# Side-chain swaps in a nanobody against a ribonuclease P protein

The starting design is a nanobody modelled against the protein component of ribonuclease P from Thermodesulforhabdus norvegica. Structures and outcomes are computed, so every verdict on binding is a prediction.

Target: MDKAISEKRQYRFRPYERLRRRSEFELVRKEGSRFKGKTFILNYMESGNSFHRLGIIVPGKYYRKAVQRNRIKRCVREWFRTHKHDLKTPGKDLVVVALPGRQDFSCKSVMKELSDLCRRAGLMNWEG

Starting nanobody: DVQLVESGGGLVQAGGSLRLSCAASGFTVGNSNMYWGRQAPGKGREWVSGIEGGDGNKAYASSVKGRFTISRDNAKNTLYLQMNNLKPEDTALYYCVKDPYDVSTGTYSPSGGYYWGQGTQVTVSS

This is the structural model for those sequences.
């Protein structure tokens, strides 16, 4: 019973897991740790919650088409949904910022870079 | 060819110290994100500490913070882990790890994979 019930729910991106207010984004970017990759900057700080939260910034000045911005956000959300249980406790507030770059990256490459950034930050072990 | 050769492990009593070394070849340590990982019996590979290529920003697992210090010597192309106040739970095979990202070029290696050394055993008796 217990294992069958939770599989889909374990991979949900819940509303309470989203950073929404500008002040929350600014706090993480100002006070948190910062790690720069090829396509993304990862900012994070401890939140005091038992769960992780995600904020995503895809600047319009770098990605002018809404379809592009939404595709990037979808890939980052998919990464969070499927990898949030691999992040170390206690809970973290994460802000992912897209850098200017190529138009043709895949969700697989996005997810690999985000996981690599988390390992660089010490937030994630290697999968064994 | 990337090679990572760890040394400096051994048997030590609780409260003691060890210094691990990782001699690297085939790349420049200072241009790579480097890590120490460890694997205790019956457990997965745990991230212990990291040092970023370029700027050299350091990070530590909460279980070792304040006791372990990561460092590098770019002239010797060598990564180090100074381990102080060792505890029985630090017993593990310790690995030197290189990630695929080169900070000087901003690119990933073609494989996209991590490189792992053979490991050096650290055993802490109570």
């Amino acid at each position: 019973m217990d294992k069958a019930i939770s599989e889909k729910r374990q991979y949900r991106f819940r509303p309470y897991e989203r950073l929404r207010r500008r002040s929350e984004f600014e706090l993480v970017r100002k006070e948190g740790s910062r790690f720069k990759g090829k396509t993304f900057i990862l900012n994070y700080m401890e939140s005091g919650n038992s769960f992780h939260r995600l904020g995503i910034i895809v600047p319009g000045k770098y990605y002018r088409k809404a379809v592009q911005r939404n595709r990037i956000k979808r890939c980052v959300r998919e990464w969070f949904r499927t990898h949030k249980h691999d992040l170390k406790t206690p809970g973290k507030d994460l802000v992912v910022v897209a850098l200017p770059g190529r138009q043709d990256f895949s969700c697989k490459s996005v997810m690999k870079e985000l996981s690599d950034l988390c390992r660089r930050a010490g937030l994630m072990n290697w999968e064994g | 060819d990337v090679q990572l050769v760890e040394s400096g492990g051994g048997l030590v009593q609780a409260g003691g110290s060890l210094r691990l070394s990782c001699a690297a070849s085939g790349f420049t340590v200072g241009n790579s994100n480097m890590y120490w990982g460890r694997q205790a019996p019956g457990k997965g590979r745990e991230w212990v500490s990291g040092i970023e290529g370029g700027d050299g920003n350091k990070a530590y697992a909460s279980s070792v913070k304040g006791r372990f210090t990561i460092s590098r010597d770019n002239a010797k192309n060598t990564l180090y882990l100074q381990m102080n106040n060792l505890k029985p739970e630090d017993t593990a095979l310790y690995y030197c790890v290189k990630d695929p990202y080169d900070v000087s070029t901003g690119t990933y290696s073609p494989s996209g994979g991590y490189y792992w050394g053979q490991g050096t055993q650290v055993t802490v008796s109570s």

Numbering runs sequentially along each chain, and residues are the nanobody's unless marked as the target's. Asn33, Tyr35 and Glu52 lie against target Arg120, while Tyr35, Trp47, Val97, Tyr114 and Trp116 surround target Trp126. Each variant is built on, and compared with, the working design, the best so far.

## Glutamate in place of Gly106, glycine in place of Thr107

Q: In CDR3, Gly106 grazes target Lys38 and Thr107 has no lasting contact. Does this variant bind better or worse?

A: Far worse, by prediction, with no reliable pose. The contacts offer little explanation, though moving a glycine may reshape the loop.

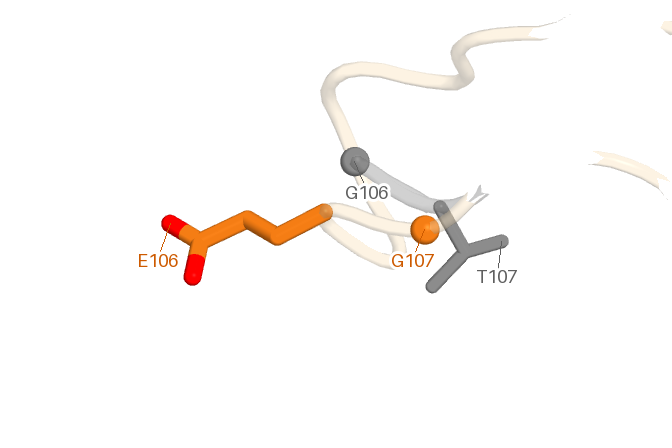
Glu106 and Gly107, with old side chains gray, new ones orange, and no target residue (otherwise blue) near enough to draw. Dashes in these pictures mark polar contacts in a single prediction; the text counts only contacts that most of the models share.

## Glycine in place of Asn33, leucine in place of Gly112, arginine in place of Tyr114

Q: Asn33 in CDR1 touches target Arg120. In CDR3, Gly112's backbone and Tyr114 hydrogen-bond to target Lys112 and Asp116, respectively. How does the variant compare?

A: It is predicted to bind much worse and has no dependable placement. Arginine may be a poor substitute for a ring beside target Trp126.

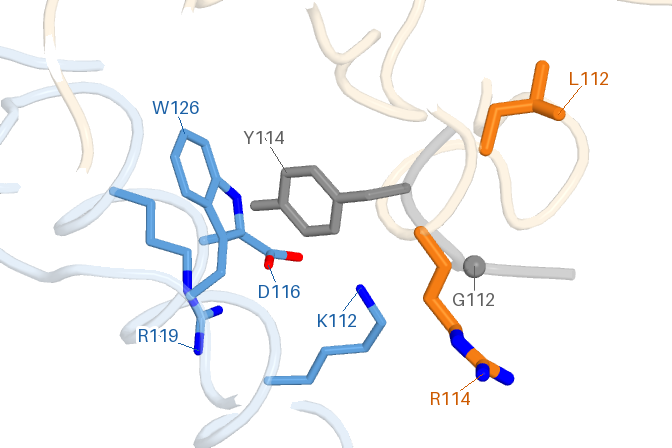
Arg114 and Leu112 overlaid on the earlier pose, near target Lys112, Asp116, Arg119 and Trp126.

## Aspartate in place of Gly112, histidine in place of Tyr114

Q: Gly112 holds target Lys112, and Tyr114 rests on target Asp116 and Trp126. What is the impact on binding?

A: Strongly negative, the model suggests, and the pose is uncertain. Histidine may cover too little surface, or position 112 may need glycine's flexibility.

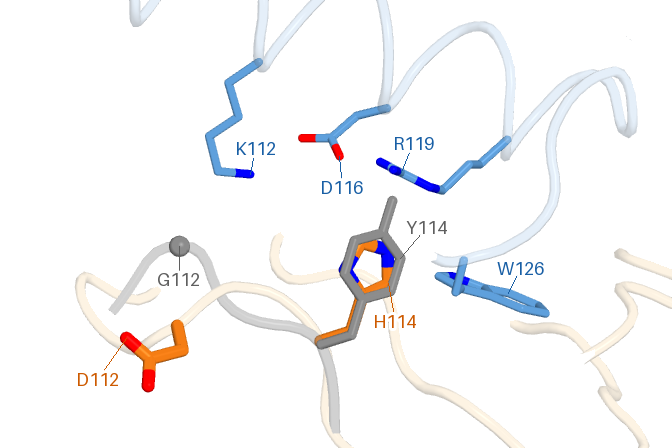
His114 and Asp112 overlaid on the earlier pose, near target Lys112, Asp116, Arg119 and Trp126.

## Leucine in place of Asn33, glutamate in place of Tyr35, tryptophan in place of Tyr101

Q: Asn33 and Tyr35 meet target Arg120, which CDR3's Tyr101 only brushes. Tyr35 also touches target Trp126. Is binding impaired?

A: Yes, severely in the prediction, with no settled pose. Burying a charge against target Trp126 is one plausible cause.

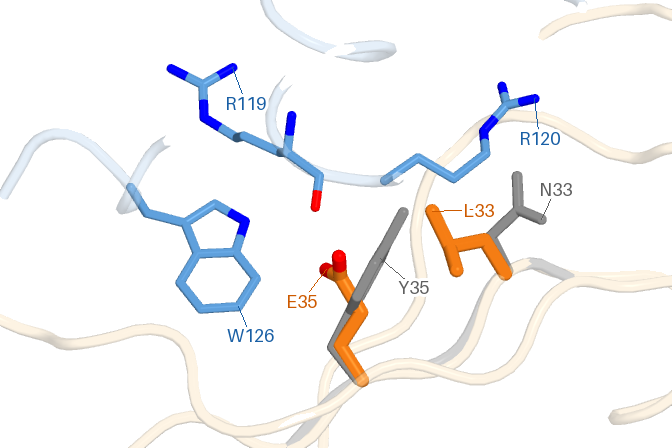
Glu35 and Leu33 overlaid on the earlier pose, near target Arg119, Arg120 and Trp126.

## Asparagine in place of Glu52, serine in place of Gly106

Q: Glu52 in CDR2 contacts target Phe35 and Arg120, and Gly106 skims target Lys38. Would this variant bind better or worse?

A: Far worse; predicted binding drops and no clear pose emerges. The contacts do not show which swap is responsible.

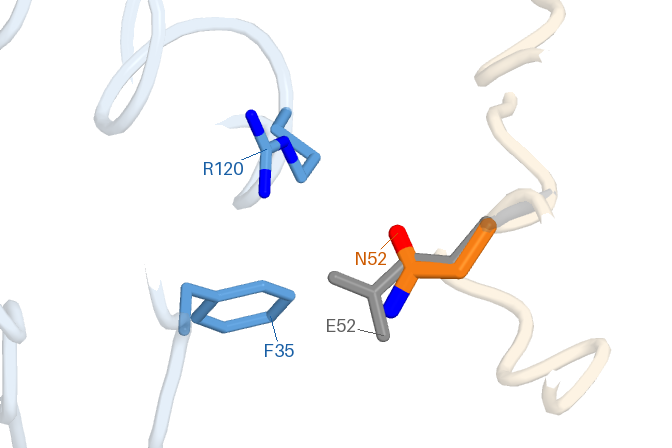
Asn52 overlaid on the earlier pose, near target Phe35 and Arg120.

## Leucine in place of Ala59, glutamine in place of Gly106

Q: Ala59 in CDR2 has no stable contact, and Gly106 hardly reaches target Lys38. How does the variant compare?

A: It binds better in the model and becomes the working design. Leu59 settles against target Phe35 and Ala121, and Arg45 gains a backbone hydrogen bond with target Trp126. Gln106 makes no lasting contact, so leucine's hydrophobic reach is the likelier cause.

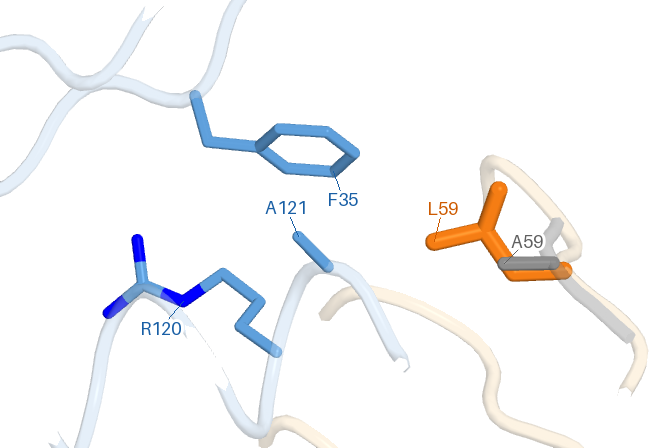
Leu59 with target Phe35, Arg120 and Ala121.

## Serine in place of Gly30, alanine in place of Leu59

Q: Gly30 in CDR1 has no regular partner, while Leu59 leans on target Phe35 and Ala121. What is the effect on binding?

A: Negative, by prediction. Ala59 scarcely reaches either residue, Arg45's hydrogen bond disappears, and Ser30 adds no contact. This supports the inference that leucine fills a hydrophobic gap.

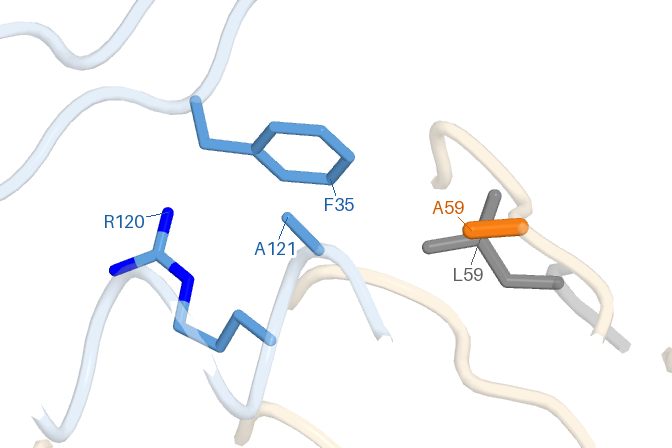
Ala59 with target Phe35, Arg120 and Ala121.

## Phenylalanine in place of Glu52, arginine in place of Leu59, asparagine in place of Tyr108

Q: Glu52 touches target Arg120, Leu59 covers target Phe35 and Ala121, and CDR3's Tyr108 grazes the helix bearing target Asp116. Does binding suffer?

A: Yes, heavily in the model, which finds no convincing pose. Arginine would bring positive charge to a hydrophobic patch near target Arg120, and phenylalanine may crowd it.

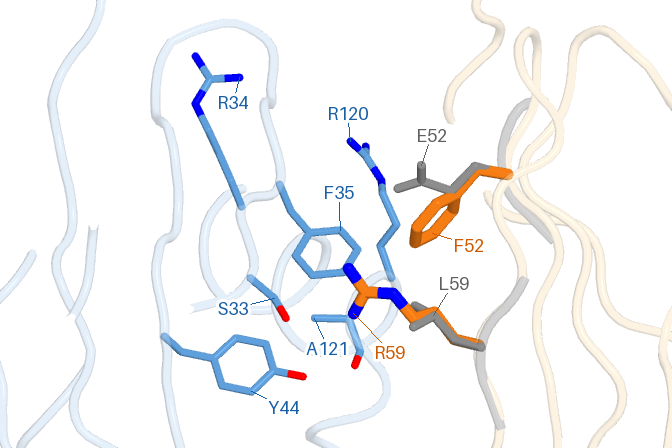
Arg59 and Phe52 overlaid on the earlier pose, near target Phe35, Tyr44, Arg120 and Ala121.

## Phenylalanine in place of Tyr35, tryptophan in place of Tyr114

Q: Both tyrosines touch target Trp126. Tyr35 also meets target Arg120, while Tyr114 meets target Arg119 and hydrogen-bonds to target Asp116. Better or worse?

A: Better; predicted binding improves, and both swaps join the working design. The new rings keep those contacts, and Trp114 also rests on target Asp116. Asp99 gains a salt bridge to target Arg120 as Glu52 leaves it, and Tyr108 reaches target Lys38. A larger ring and one fewer hydroxyl may fit more snugly, but neither swap is isolated.

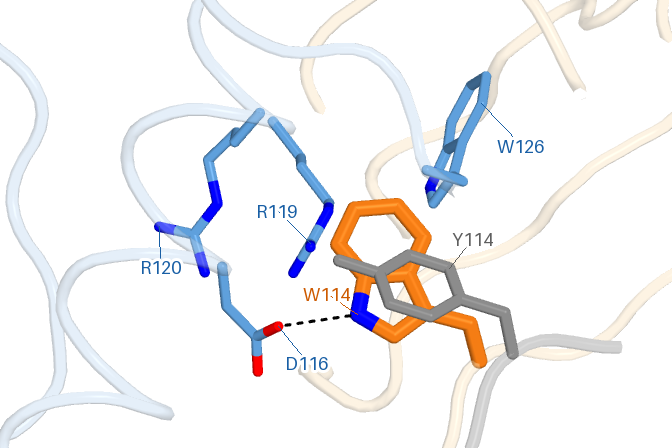
Trp114 with target Asp116, Arg119, Arg120 and Trp126.

## Leucine in place of Phe35, glycine in place of Leu59, asparagine in place of Tyr101

Q: The nanobody's Phe35 contacts target Arg120 and Trp126, Leu59 contacts target Phe35 and Ala121, and Tyr101 brushes target Arg120. How does the variant compare?

A: It is expected to bind far worse and lacks a trustworthy pose. All three side chains shrink, probably leaving gaps.

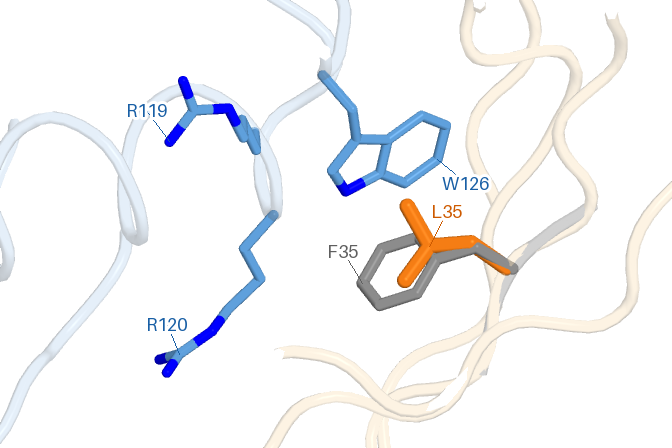
Leu35 overlaid on the earlier pose, near target Arg119, Arg120 and Trp126.

## Phenylalanine in place of Leu59, tyrosine in place of Trp114

Q: Leu59 sits on target Phe35 and Ala121, and Trp114 spans target Asp116, Arg119 and Trp126. What is the impact?

A: Sharply negative, as predicted, with no firm placement. Tyr114 held a pose earlier, so Phe59 may be too bulky, although tyrosine could also pair poorly with the nanobody's newer Phe35.

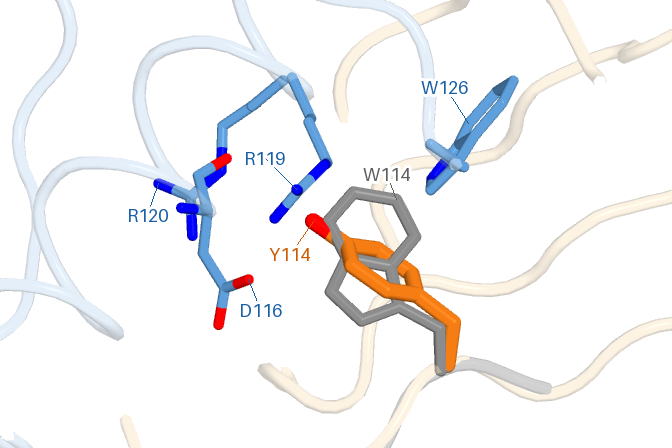
Tyr114 overlaid on the earlier pose, near target Asp116, Arg119, Arg120 and Trp126.

## Serine in place of Glu52, glutamate in place of Gln106, lysine in place of Gly113

Q: Glu52 touches target Phe35, while Gln106 and Gly113 in CDR3 have no steady partners. Is binding impaired?

A: Not at all; predicted binding is enhanced, and this becomes the working design. Ser52 still touches target Phe35, Glu106 meets target Lys38, and Lys113 stays free. The pose shifts: Asn33 moves from target Arg120 to target Phe35, Trp47's hydrogen bond moves from the backbone of target Arg119 to that of Arg120, and Arg45's is lost.

Serine may make room for the shift. Glutamate suits a lysine neighbor, but it also appeared in a much weaker predicted variant, so context probably matters.

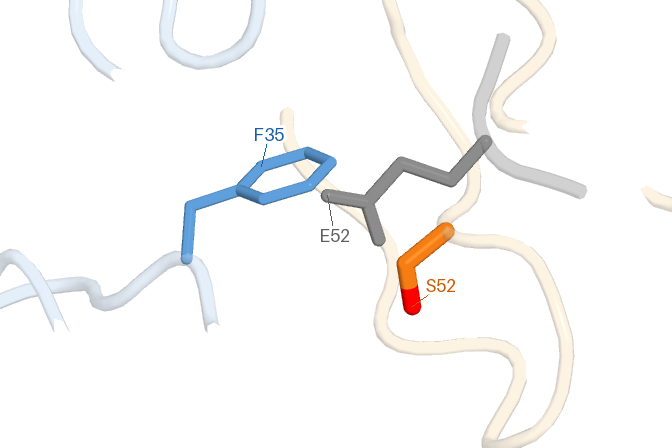
Ser52 with target Phe35.

## Threonine in place of Asn57, tyrosine in place of Asp99, asparagine in place of Tyr101

Q: Asn57 in CDR2 hydrogen-bonds to target Arg34's backbone. Asp99 forms a salt bridge with target Arg120, which Tyr101 flanks. Does binding rise or fall?

A: It falls steeply in the prediction, leaving no reliable pose. Target Arg120 loses both its charged partner and a neighboring ring, a likely cost.

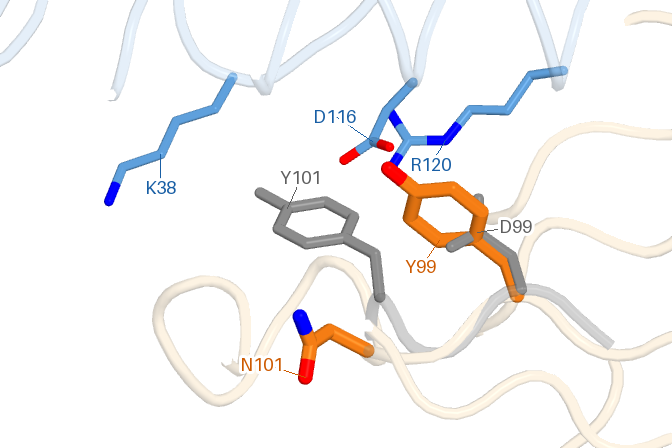
Tyr99 and Asn101 overlaid on the earlier pose, near target Lys38, Asp116 and Arg120.

## Glutamate in place of Asn57, tryptophan in place of Glu106

Q: Asn57 holds target Arg34's backbone, and Glu106 lies against target Lys38. How does the variant compare?

A: Its modelled binding is much worse. Glu57 makes no stable contact, and Trp106 lies on target Lys36 and Gly37. Trp47's hydrogen bond and Ser52's contact also vanish. Glutamate lacks asparagine's hydrogen-bond donor, which may loosen CDR2, though tryptophan could share the blame.

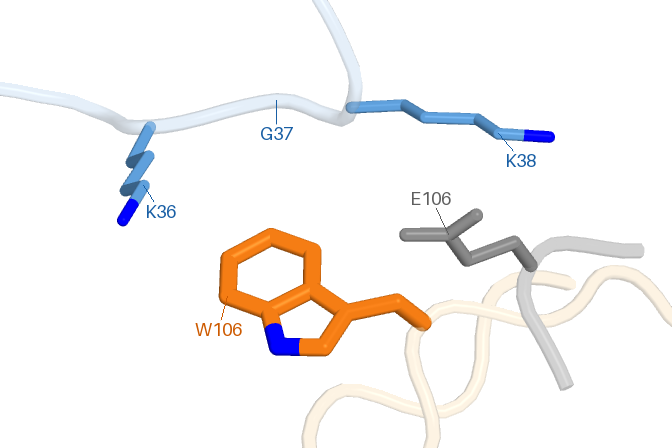
Trp106 with target Lys36, Gly37 and Lys38.

## Glutamate in place of Asn33, serine in place of Leu59

Q: Both original residues rest on target Phe35. What happens to binding?

A: The predicted effect is strongly negative, with the pose unresolved. A charge and a small polar group probably cover that ring poorly.

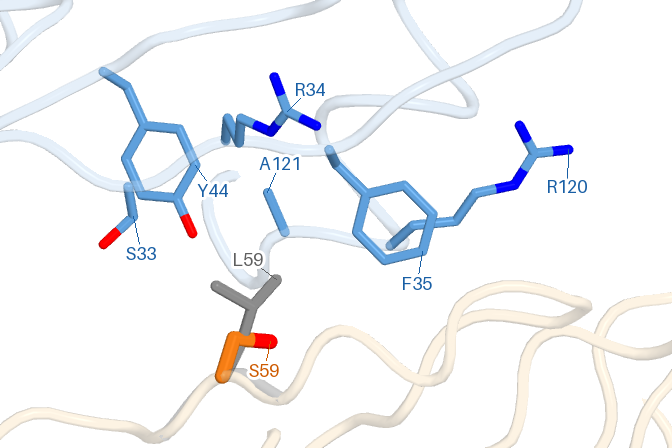
Ser59 overlaid on the earlier pose, near target Phe35, Tyr44, Arg120 and Ala121.

## Proline in place of Leu59, glutamate in place of Asp99, histidine in place of Tyr101

Q: Leu59 touches target Phe35, while Asp99 and Tyr101 hold target Arg120. Is binding impaired?

A: Yes, greatly by prediction, and no credible pose remains. Proline may distort the backbone, and the longer glutamate may misplace the salt bridge.

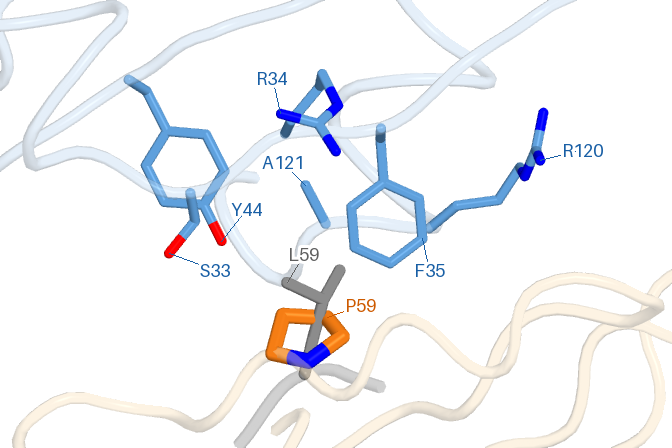
Pro59 with target Phe35, Tyr44, Arg120 and Ala121.

## What this target wants

The best design carries Phe35, Ser52, Leu59, Glu106, Lys113 and Trp114. It is predicted to bind far better than the start, with a confidently modelled interface.

Final nanobody: DVQLVESGGGLVQAGGSLRLSCAASGFTVGNSNMFWGRQAPGKGREWVSGISGGDGNKLYASSVKGRFTISRDNAKNTLYLQMNNLKPEDTALYYCVKDPYDVSTETYSPSGKWYWGQGTQVTVSS

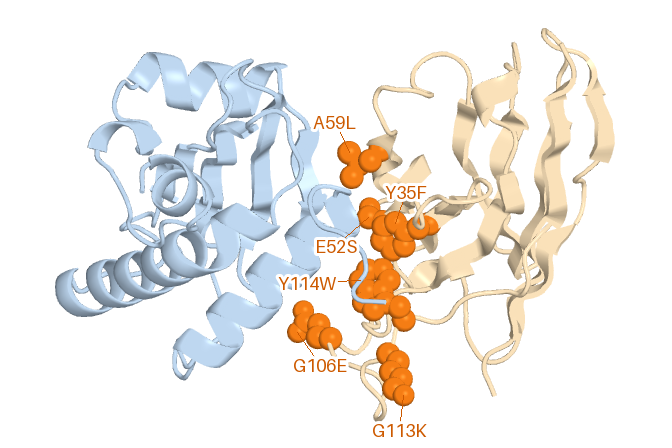
The final complex, with the target pale blue, the nanobody pale orange and changed side chains as orange spheres.

The predictions favor aromatic and hydrophobic cover for target Trp126, supplied by Phe35, Trp47, Val97, Trp114 and Trp116. Target Arg120 suits a short acid, Asp99, with rings at 35, 101, 108 and 114 around it. Tyr108 also hydrogen-bonds to target Asp116 and Arg120.

At target Phe35, they favor a medium hydrophobe, Leu59, beside compact, neutral Asn33 and Ser52. Asn57 and Trp47 hydrogen-bond to the target's backbone, and Glu106 sits by target Lys38.

They disfavor charges on the hydrophobic patches, shrinking the contacting rings, and replacing Leu59 or Asp99. Every variant combines swaps, so these preferences for individual positions remain inferences.